Mutations in a minibinder against a bacterial cysteine methyltransferase

The target is a bacterial cysteine methyltransferase, or possibly one domain of it.

Target sequence: MSAAGKKRVQRIRDVVARIPLGKVASYGIVADLAGYPRHARFVGRALGESSDGRSVPWHRVINAQGRIAFPRDSECFAEQSQRLSSEGVTVVAGRIDMTEFSWQPSLDEMLWGPDPVAF

Starting binder sequence: DEAKKRQIRRMKKAIEWLLRLIEESEEEDADTMSEEDKELLKEMKIILKKAFKFLSSLEKKGEYPTPEEVEIIKSILRIILSIYLEWLRRRQQ

Folding the sequences together gives this model.
């Protein structure tokens, strides 16, 4: 992995880490906030690669249509479904209600992460 | 005092995150950015670096920003993020 590729992975993982518990974000929004507009596929690759051994909430990233991107028969699909359900996100046949569960961060939420009350 | 230490750390993390966003955009779009875009991103980085240096200076002295200084820094960060997101949106498509 090139040095530029490693920086890209870290930036994407930093954005994913900011998605609040119980919310989801599309690959496109994650890419935009990481500084890679129009490059949503970088997000999928970055989340599939081991970089620094730190866990990020990859399960909170779904496609723009509100669906888990993994094949329905895969272990990843089952794991993502379970993690989302344990956080209170309703998953029905791999689909999530984006009206209810989409992360729509305020500027403060983007800047401070999941604990804006600390200010 | 732990709450105030945490506050400084969180502000510095937010500044570092914004700087990374801007720097990555500069790298990705280096060949296609107008001179106006380059100047805009440069000005945002200067402001962020000044805020970071201010907070670091207080930390070295064992001091904390006043509530007014905290609100000014928070406002600066909100404004810069808003401008960055608008700029990013315009470059899509």

All structures and outcomes here are computed predictions, with no binding measurements behind them.

1. Arg78Leu and Gln92Arg, both in the binder's third helix, together score below the starting design, which remains the baseline. Arg78 lies against target Leu107 and Asp108 and forms a salt bridge with the aspartate. Leucine keeps the nonpolar contacts and reaches target Leu111, but it has no charge to offer. At position 92, a hydrogen bond to target Asp32 becomes a salt bridge. The new ion pair apparently does not make up for the lost one, although the paired mutations cannot be judged separately.

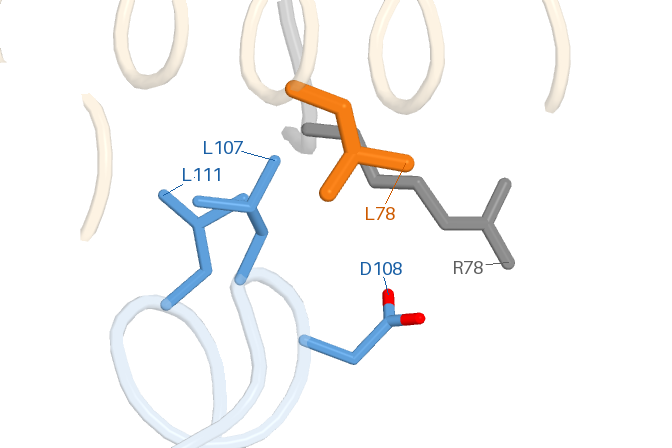
Arg78Leu beside target Leu107, Asp108 and Leu111, with the old side chain in gray, the new one in orange and target residues in blue. Here and below, any dashes link polar atoms that lie close in one sampled model; only those that persist from model to model count as bonds in the text.

2. With Arg10Lys and Ala14Val in the first helix and Arg91Met in the third, the design scores about level with the baseline and is not kept. Arg10 donates a hydrogen bond to the backbone of target Trp112 and touches Phe119. Lysine gives up that bond but lies along target Trp112, Ala118 and Phe119. Valine meets the same target residues as Ala14, Leu111 and Trp112, while binder Trp17 loses touch with Leu111. Position 91 only grazes target Arg38 with either side chain. Small gains and losses may simply cancel.

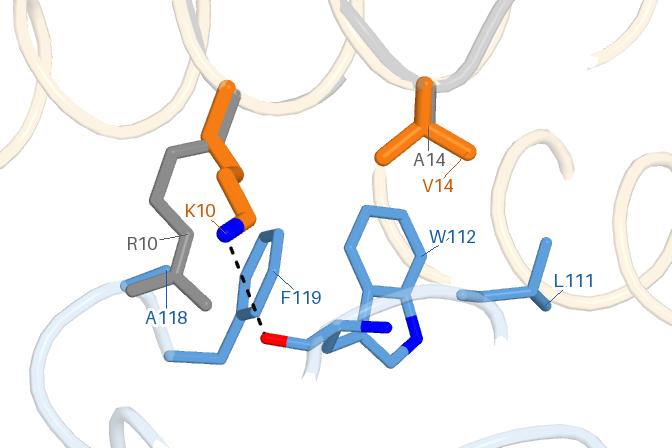
Arg10Lys and Ala14Val near target Leu111, Trp112, Ala118 and Phe119, with the old binder superimposed on the new pose.

3. Leu18Gln and Glu28Arg, both in the first helix, are predicted to destabilize the complex, and the baseline stands. Glutamine still touches target Leu111, as Leu18 does, but sets a polar amide against a hydrocarbon side chain. Glu28 only skims target Gly35, Tyr36 and His39, whereas arginine reaches target Arg38 and brings two positive charges together. Either mismatch could account for the result.

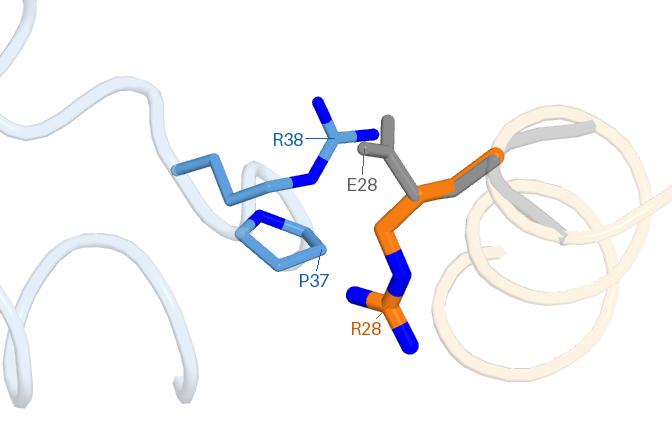
Glu28Arg near target Pro37 and Arg38, with the old binder superimposed on the new pose.

4. Glu28Val in the first helix, combined with Gln92Asn in the third, scores above the baseline and replaces it. Valine settles against target His39, which the glutamate hardly reaches. The shorter Asn92 loses the glutamine's hydrogen bond to target Asp32 and only brushes Asp32 and Arg38 in this model. A compact nonpolar contact at position 28 is a plausible source of the gain, though neither mutation is tested alone.

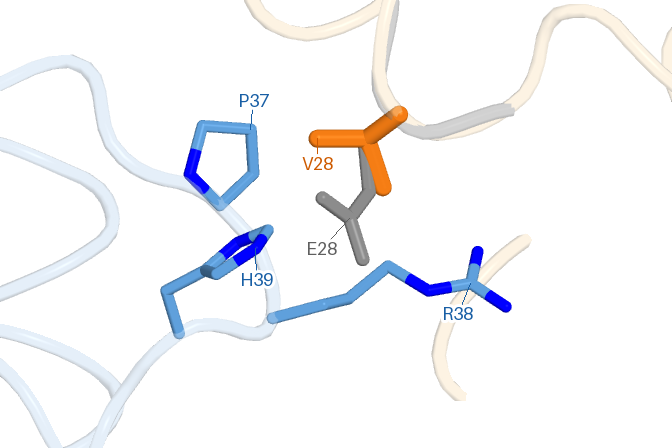
Glu28Val near target Pro37, Arg38 and His39, with the old binder superimposed on the new pose.

5. The first-helix mutations Gln7Leu, Arg10Ile and Ala14Tyr score far below the baseline and are discarded. In the baseline, Gln7 and Arg10 touch target Phe119, Arg10 bonds to the backbone of target Trp112, and Ala14 rests against that tryptophan. The mutant cannot be placed reliably on the target, so its contacts are unknown. Isoleucine has no side-chain hydrogen-bond donor, and tyrosine may be too large for a site that accepts alanine or valine, but both explanations are inferences.

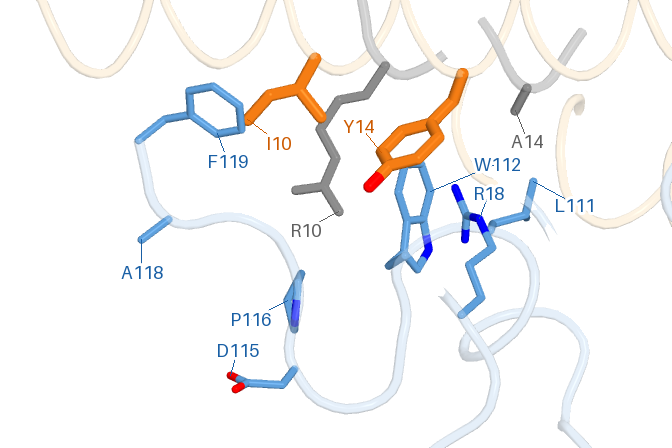
Arg10Ile and Ala14Tyr, shown with target Arg18, Leu111, Trp112, Asp115, Pro116, Ala118 and Phe119.

6. Asp29Met, alone in the first helix, leaves the predicted stability essentially unchanged and is not adopted. The aspartate forms a salt bridge with target Arg38, while methionine instead lies against the ring of target Pro37. In this setting, an ion pair and a nonpolar contact seem to be worth about the same.

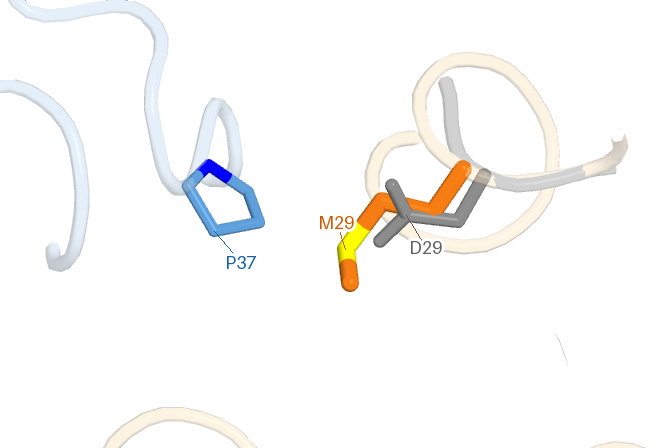
Asp29Met beside target Pro37, with the old binder superimposed on the new pose.

7. Arg10Lys in the first helix and Arg91Met in the third score on a par with the baseline, which is retained. Lysine preserves the contact with target Phe119 and moves the backbone hydrogen bond from target Trp112 to Asp115, suggesting that this loop can receive a donor in more than one place. Met91 removes a positive charge from beside target Arg38, and its backbone forms a hydrogen bond with that residue. The relief of repulsion looks favorable, yet the pair brings no net gain.

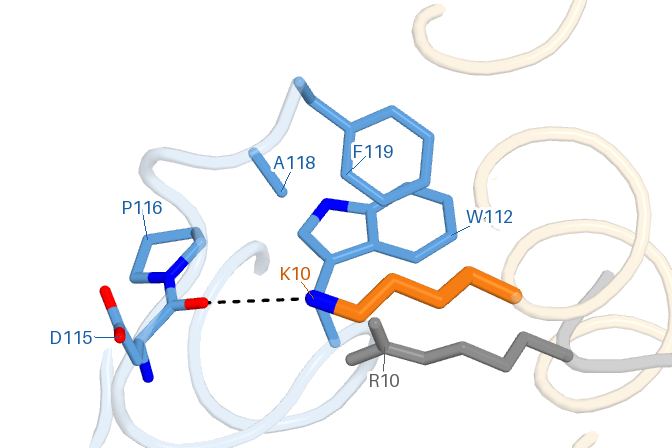
Arg10Lys among target Trp112, Asp115, Pro116, Ala118 and Phe119.

8. Arg20Glu and Leu21Gln in the first helix, with Arg78Asn in the third, are predicted to destabilize the complex severely, and none is carried forward. In the baseline, Arg20 sits against the like-charged target Arg11, Leu21 touches target Gly35, and Arg78 pairs with target Asp108. The mutant yields no dependable binding geometry. Glutamate ought to suit the neighborhood of Arg11, so the likelier causes are the loss of a nonpolar side chain at 21 and of a long cationic one at 78.

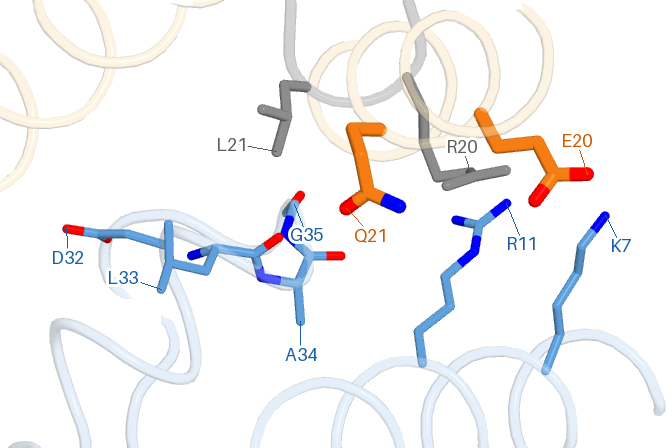
Leu21Gln and Arg20Glu, shown with target Lys7, Arg11, Asp32, Leu33, Ala34 and Gly35.

9. Asp29Met, Lys49Arg and Arg91Met, one in each helix, are together predicted to stabilize the complex and become the new baseline. Met29 trades the salt bridge with target Arg38 for close contact with both Pro37 and Arg38. Met91 only grazes Arg38 but removes the like charge beside it, and position 49 has no persistent target contact before or after. Elsewhere, binder Ser25 gains a backbone-to-backbone hydrogen bond with target Gly35, and both Ser25 and binder Trp87 meet Pro37. Each methionine has appeared earlier without benefit, so the gain may come from a combined, closer fit around this target loop.

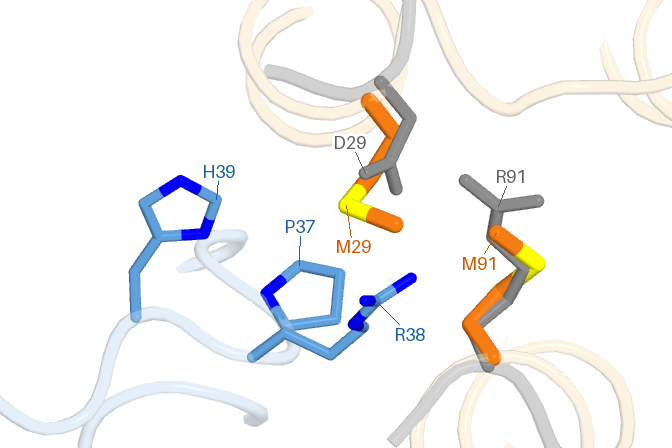
Asp29Met and Arg91Met near target Pro37, Arg38 and His39, with the old binder superimposed on the new pose.

10. The single third-helix mutation Arg78Thr scores below the baseline and is dropped. Threonine still touches target Leu107, but it loses both the contact and the salt bridge with Asp108. The effect spreads to the first helix, where binder Gln7 and Met11 leave target Phe119 and binder Leu18 leaves target Leu111. This design isolates the value of Arg78, whose reach and charge probably help to seat the binder on this target helix.

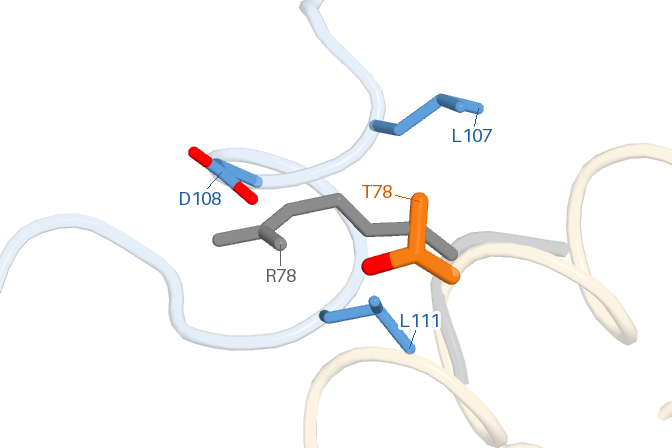
Arg78Thr beside target Leu107, Asp108 and Leu111.

11. A large destabilization is predicted for Glu24Asp in the first helix with Arg78Met and Trp87Tyr in the third, so the baseline holds. Asp24 retains the glutamate's salt bridge with target Arg11 and its hydrogen bond to Tyr36, and adds a salt bridge with target Lys7. Met78 touches target Leu107, Asp108 and Leu111 but cannot form an ion pair, and Tyr87 loses the tryptophan's hold on target Pro37. Binder Ser25 also loses a hydrogen bond to the backbone of target Gly35, while the backbone of binder Met91 gains one to target Arg38. The losses appear to dominate, and again a nonpolar residue at 78 accompanies a poorer result.

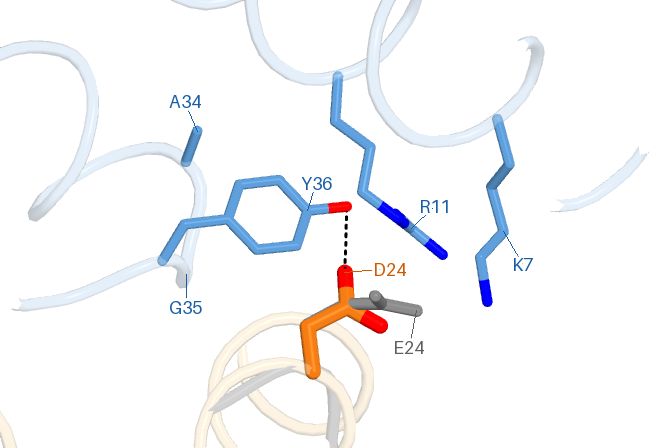
Glu24Asp among target Lys7, Arg11, Ala34, Gly35 and Tyr36.

12. Met11Leu in the first helix and Leu81Gln in the third score far below the baseline and are set aside. Binder Met11 normally lies against target Trp112 and Phe119, and Leu81 fits among target Leu107, Met110 and Leu111. The mutant's position is too uncertain for its contacts to be read. Placing a polar amide in that hydrophobic cluster is the more obvious liability, although branched leucine may also fit the aromatic rings less well than flexible methionine.

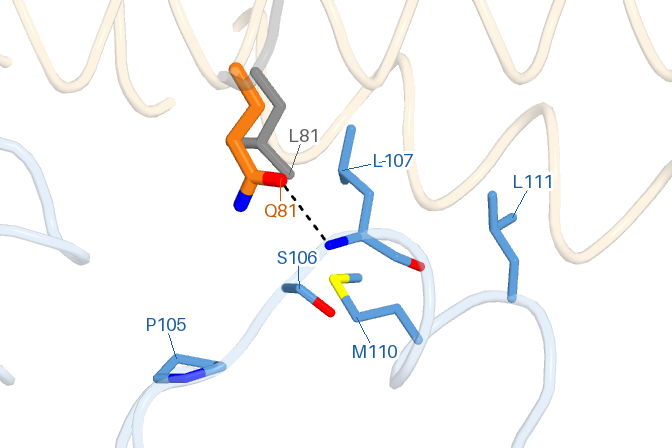
Leu81Gln, shown with target Pro105, Ser106, Leu107, Met110 and Leu111.

13. Met29Asp, Lys42Glu and Lys74Glu, in the first, second and third helices respectively, are predicted to destabilize the complex strongly, leaving the baseline in place. Asp29 regains its salt bridge with target Arg38 at the expense of the methionine's contact with Pro37. Binder position 42 makes no lasting target contact in either form. Glu74 keeps the lysine's contact with target Trp112 but not with Phe119. Binder Gln7 and Arg10 also leave Phe119, and Arg10 loses its bond to the Trp112 backbone. Both ends of the interface change, and the contacts do not single out one cause.

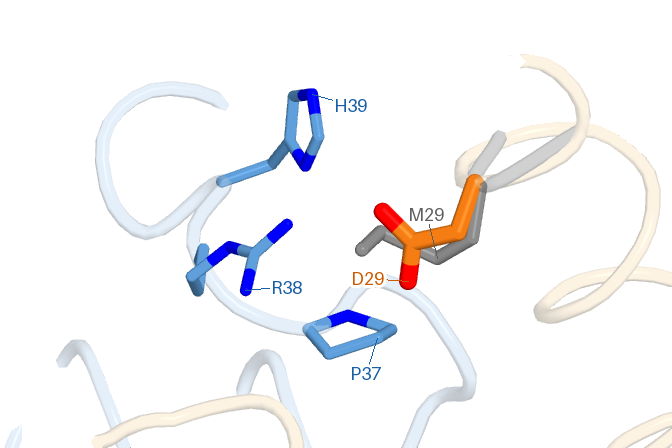
Met29Asp near target Pro37, Arg38 and His39.

14. Leu85Tyr, alone in the third helix, is predicted to stabilize the complex and is carried forward. Leucine touches target Met110, whereas the longer aromatic side chain spans target Leu33 and Leu107, which belong to different helices. Binder Met91 also gains contact with target Pro37. The design improves even though binder Leu18 leaves target Leu111, binder Arg20 leaves target Arg11, and binder Glu24 loses its salt bridge with Arg11. Better filling of the space between the two target leucines is the likely reason.

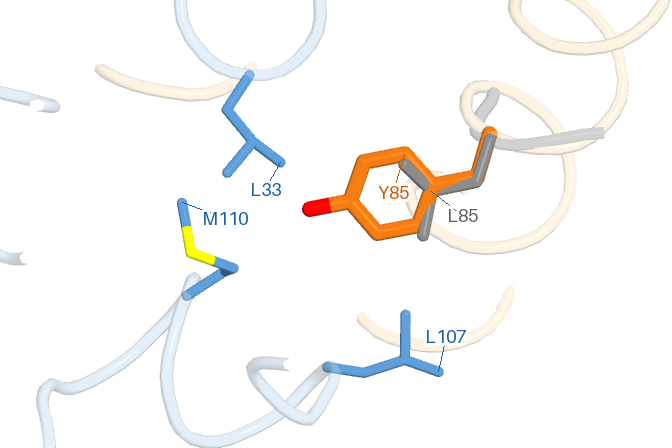
Leu85Tyr beside target Leu33, Leu107 and Met110.

15. Arg20Glu in the first helix and Leu88Val in the third score above the baseline and take its place. Where Arg20 holds a positive charge near target Arg11, glutamate lies against both Lys7 and Arg11 of the target and forms salt bridges with them. Val88 keeps the leucine's contacts with target Asp32 and Pro37. Binder Leu18 returns to target Leu111, while binder Met91 leaves Pro37. Turning repulsion into attraction is the most plausible explanation, though the valine may contribute. The result also suggests that the other mutations in design 8 masked a useful glutamate.

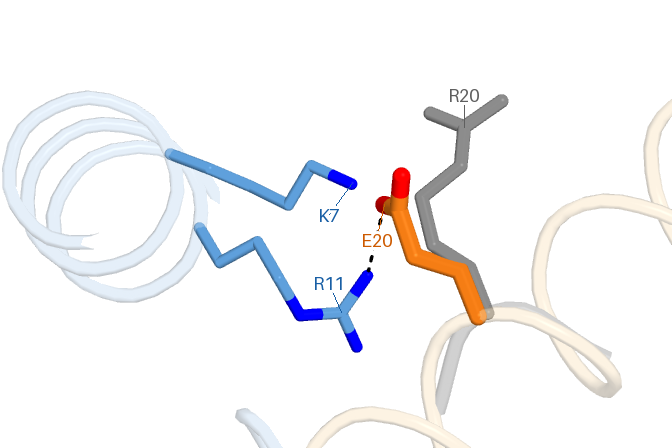
Arg20Glu beside target Lys7 and Arg11.

16. Met11Ile, Leu21Tyr and Ser25Leu, all in the first helix, score far below the baseline and are not kept. Ile11 holds target Trp112 but loses Phe119. Leu21 lies against target Ala34 and Gly35, whereas tyrosine keeps only Ala34 and adds a hydrogen bond to the backbone of target Leu33. Leu25 touches target Pro37 but gives up the serine's hydrogen bonding to Gly35. Binder Glu20 loses its salt bridge with target Lys7 and its close fit against Lys7 and Arg11. New contacts from binder Glu24 to target Arg11 and from binder Ser82 to target Leu107 do not compensate. The bulkier residues at 21 and 25 may prevent a close approach to the target's glycine.

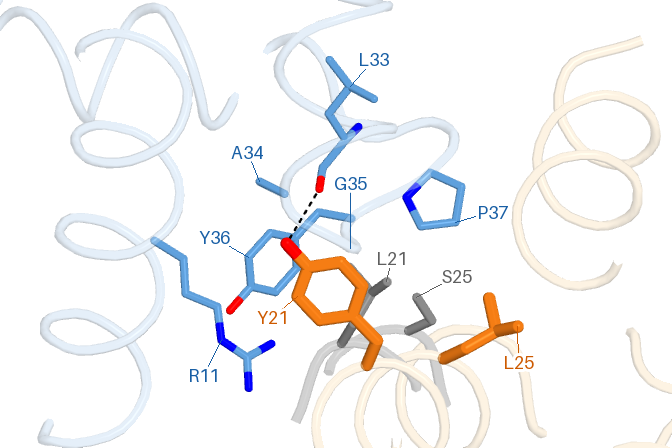
Leu21Tyr and Ser25Leu among target Arg11, Leu33, Ala34, Gly35, Tyr36 and Pro37.

17. Arg10Lys and Ala14Val in the first helix, with Lys74Glu in the third, make no appreciable difference to the predicted stability, and the baseline stays. Lys10 replaces the arginine's hydrogen bond to the backbone of target Trp112 with a salt bridge to Asp115 and contact with Trp112. Val14 adds target Leu111 to its contact with Trp112, and Glu74 keeps only Trp112. Binder positions 7, 10, 11 and 74 all lose target Phe119, Trp17 loses target Leu111, and Leu21 gains target Arg11. The Phe119 contacts thus seem replaceable, and Lys74Glu alone may not explain the large drop in design 13.

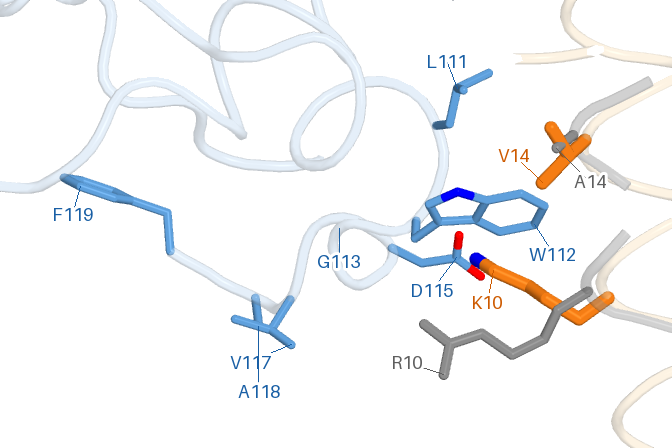
Arg10Lys and Ala14Val near target Leu111, Trp112, Gly113, Asp115, Val117, Ala118 and Phe119.

The best binder is design 15, which scores far above the starting design and has a confidently predicted interface. It carries Arg20Glu, Glu28Val, Asp29Met, Lys49Arg, Leu85Tyr, Leu88Val, Arg91Met and Gln92Asn.

Final binder sequence: DEAKKRQIRRMKKAIEWLLELIEESEEVMADTMSEEDKELLKEMKIILRKAFKFLSSLEKKGEYPTPEEVEIIKSILRIILSIYYEWVRRMNQ

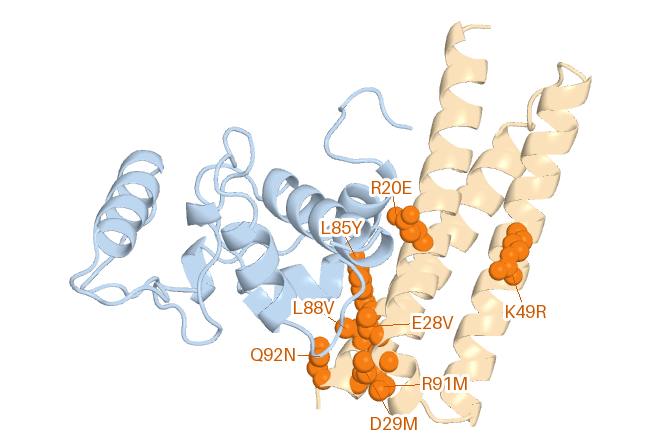
The whole final complex, with the target in pale blue, the binder in pale orange and side chains that differ from the start as orange spheres.

The predictions favor a binder that covers the target's hydrophobic surface at Leu107, Met110, Leu111 and Trp112 with nonpolar side chains, here Met11, Ala14, Trp17, Leu18, Leu77 and Leu81. An aromatic residue at binder position 85, spanning target Leu33 and Leu107, is the one gain traced to a single mutation. Around this surface, the models prefer complementary charges: Arg78 against target Asp108, and Glu20 against target Lys7 and Arg11, with Glu24 nearby bonding to target Tyr36. Position 10 accepts arginine or lysine as a polar partner for the target's Trp112 to Asp115 segment.

Along the target loop from Gly35 to His39, the predictions favor leucine at binder position 21, a small serine at 25 that bonds to the backbone, and nonpolar contacts from Val28, Met29, Trp87 and Val88. Asn92 adds hydrogen bonds to target Asp32 and the Arg38 backbone in the final model. The clearest thing to avoid is replacing Arg78, since every design that does so scores lower. On evidence from combined mutations only, the predictions also disfavor polar residues at 18, 21 and 81, bulky ones at 14, 21 and 25, and added positive charge beside target Arg38.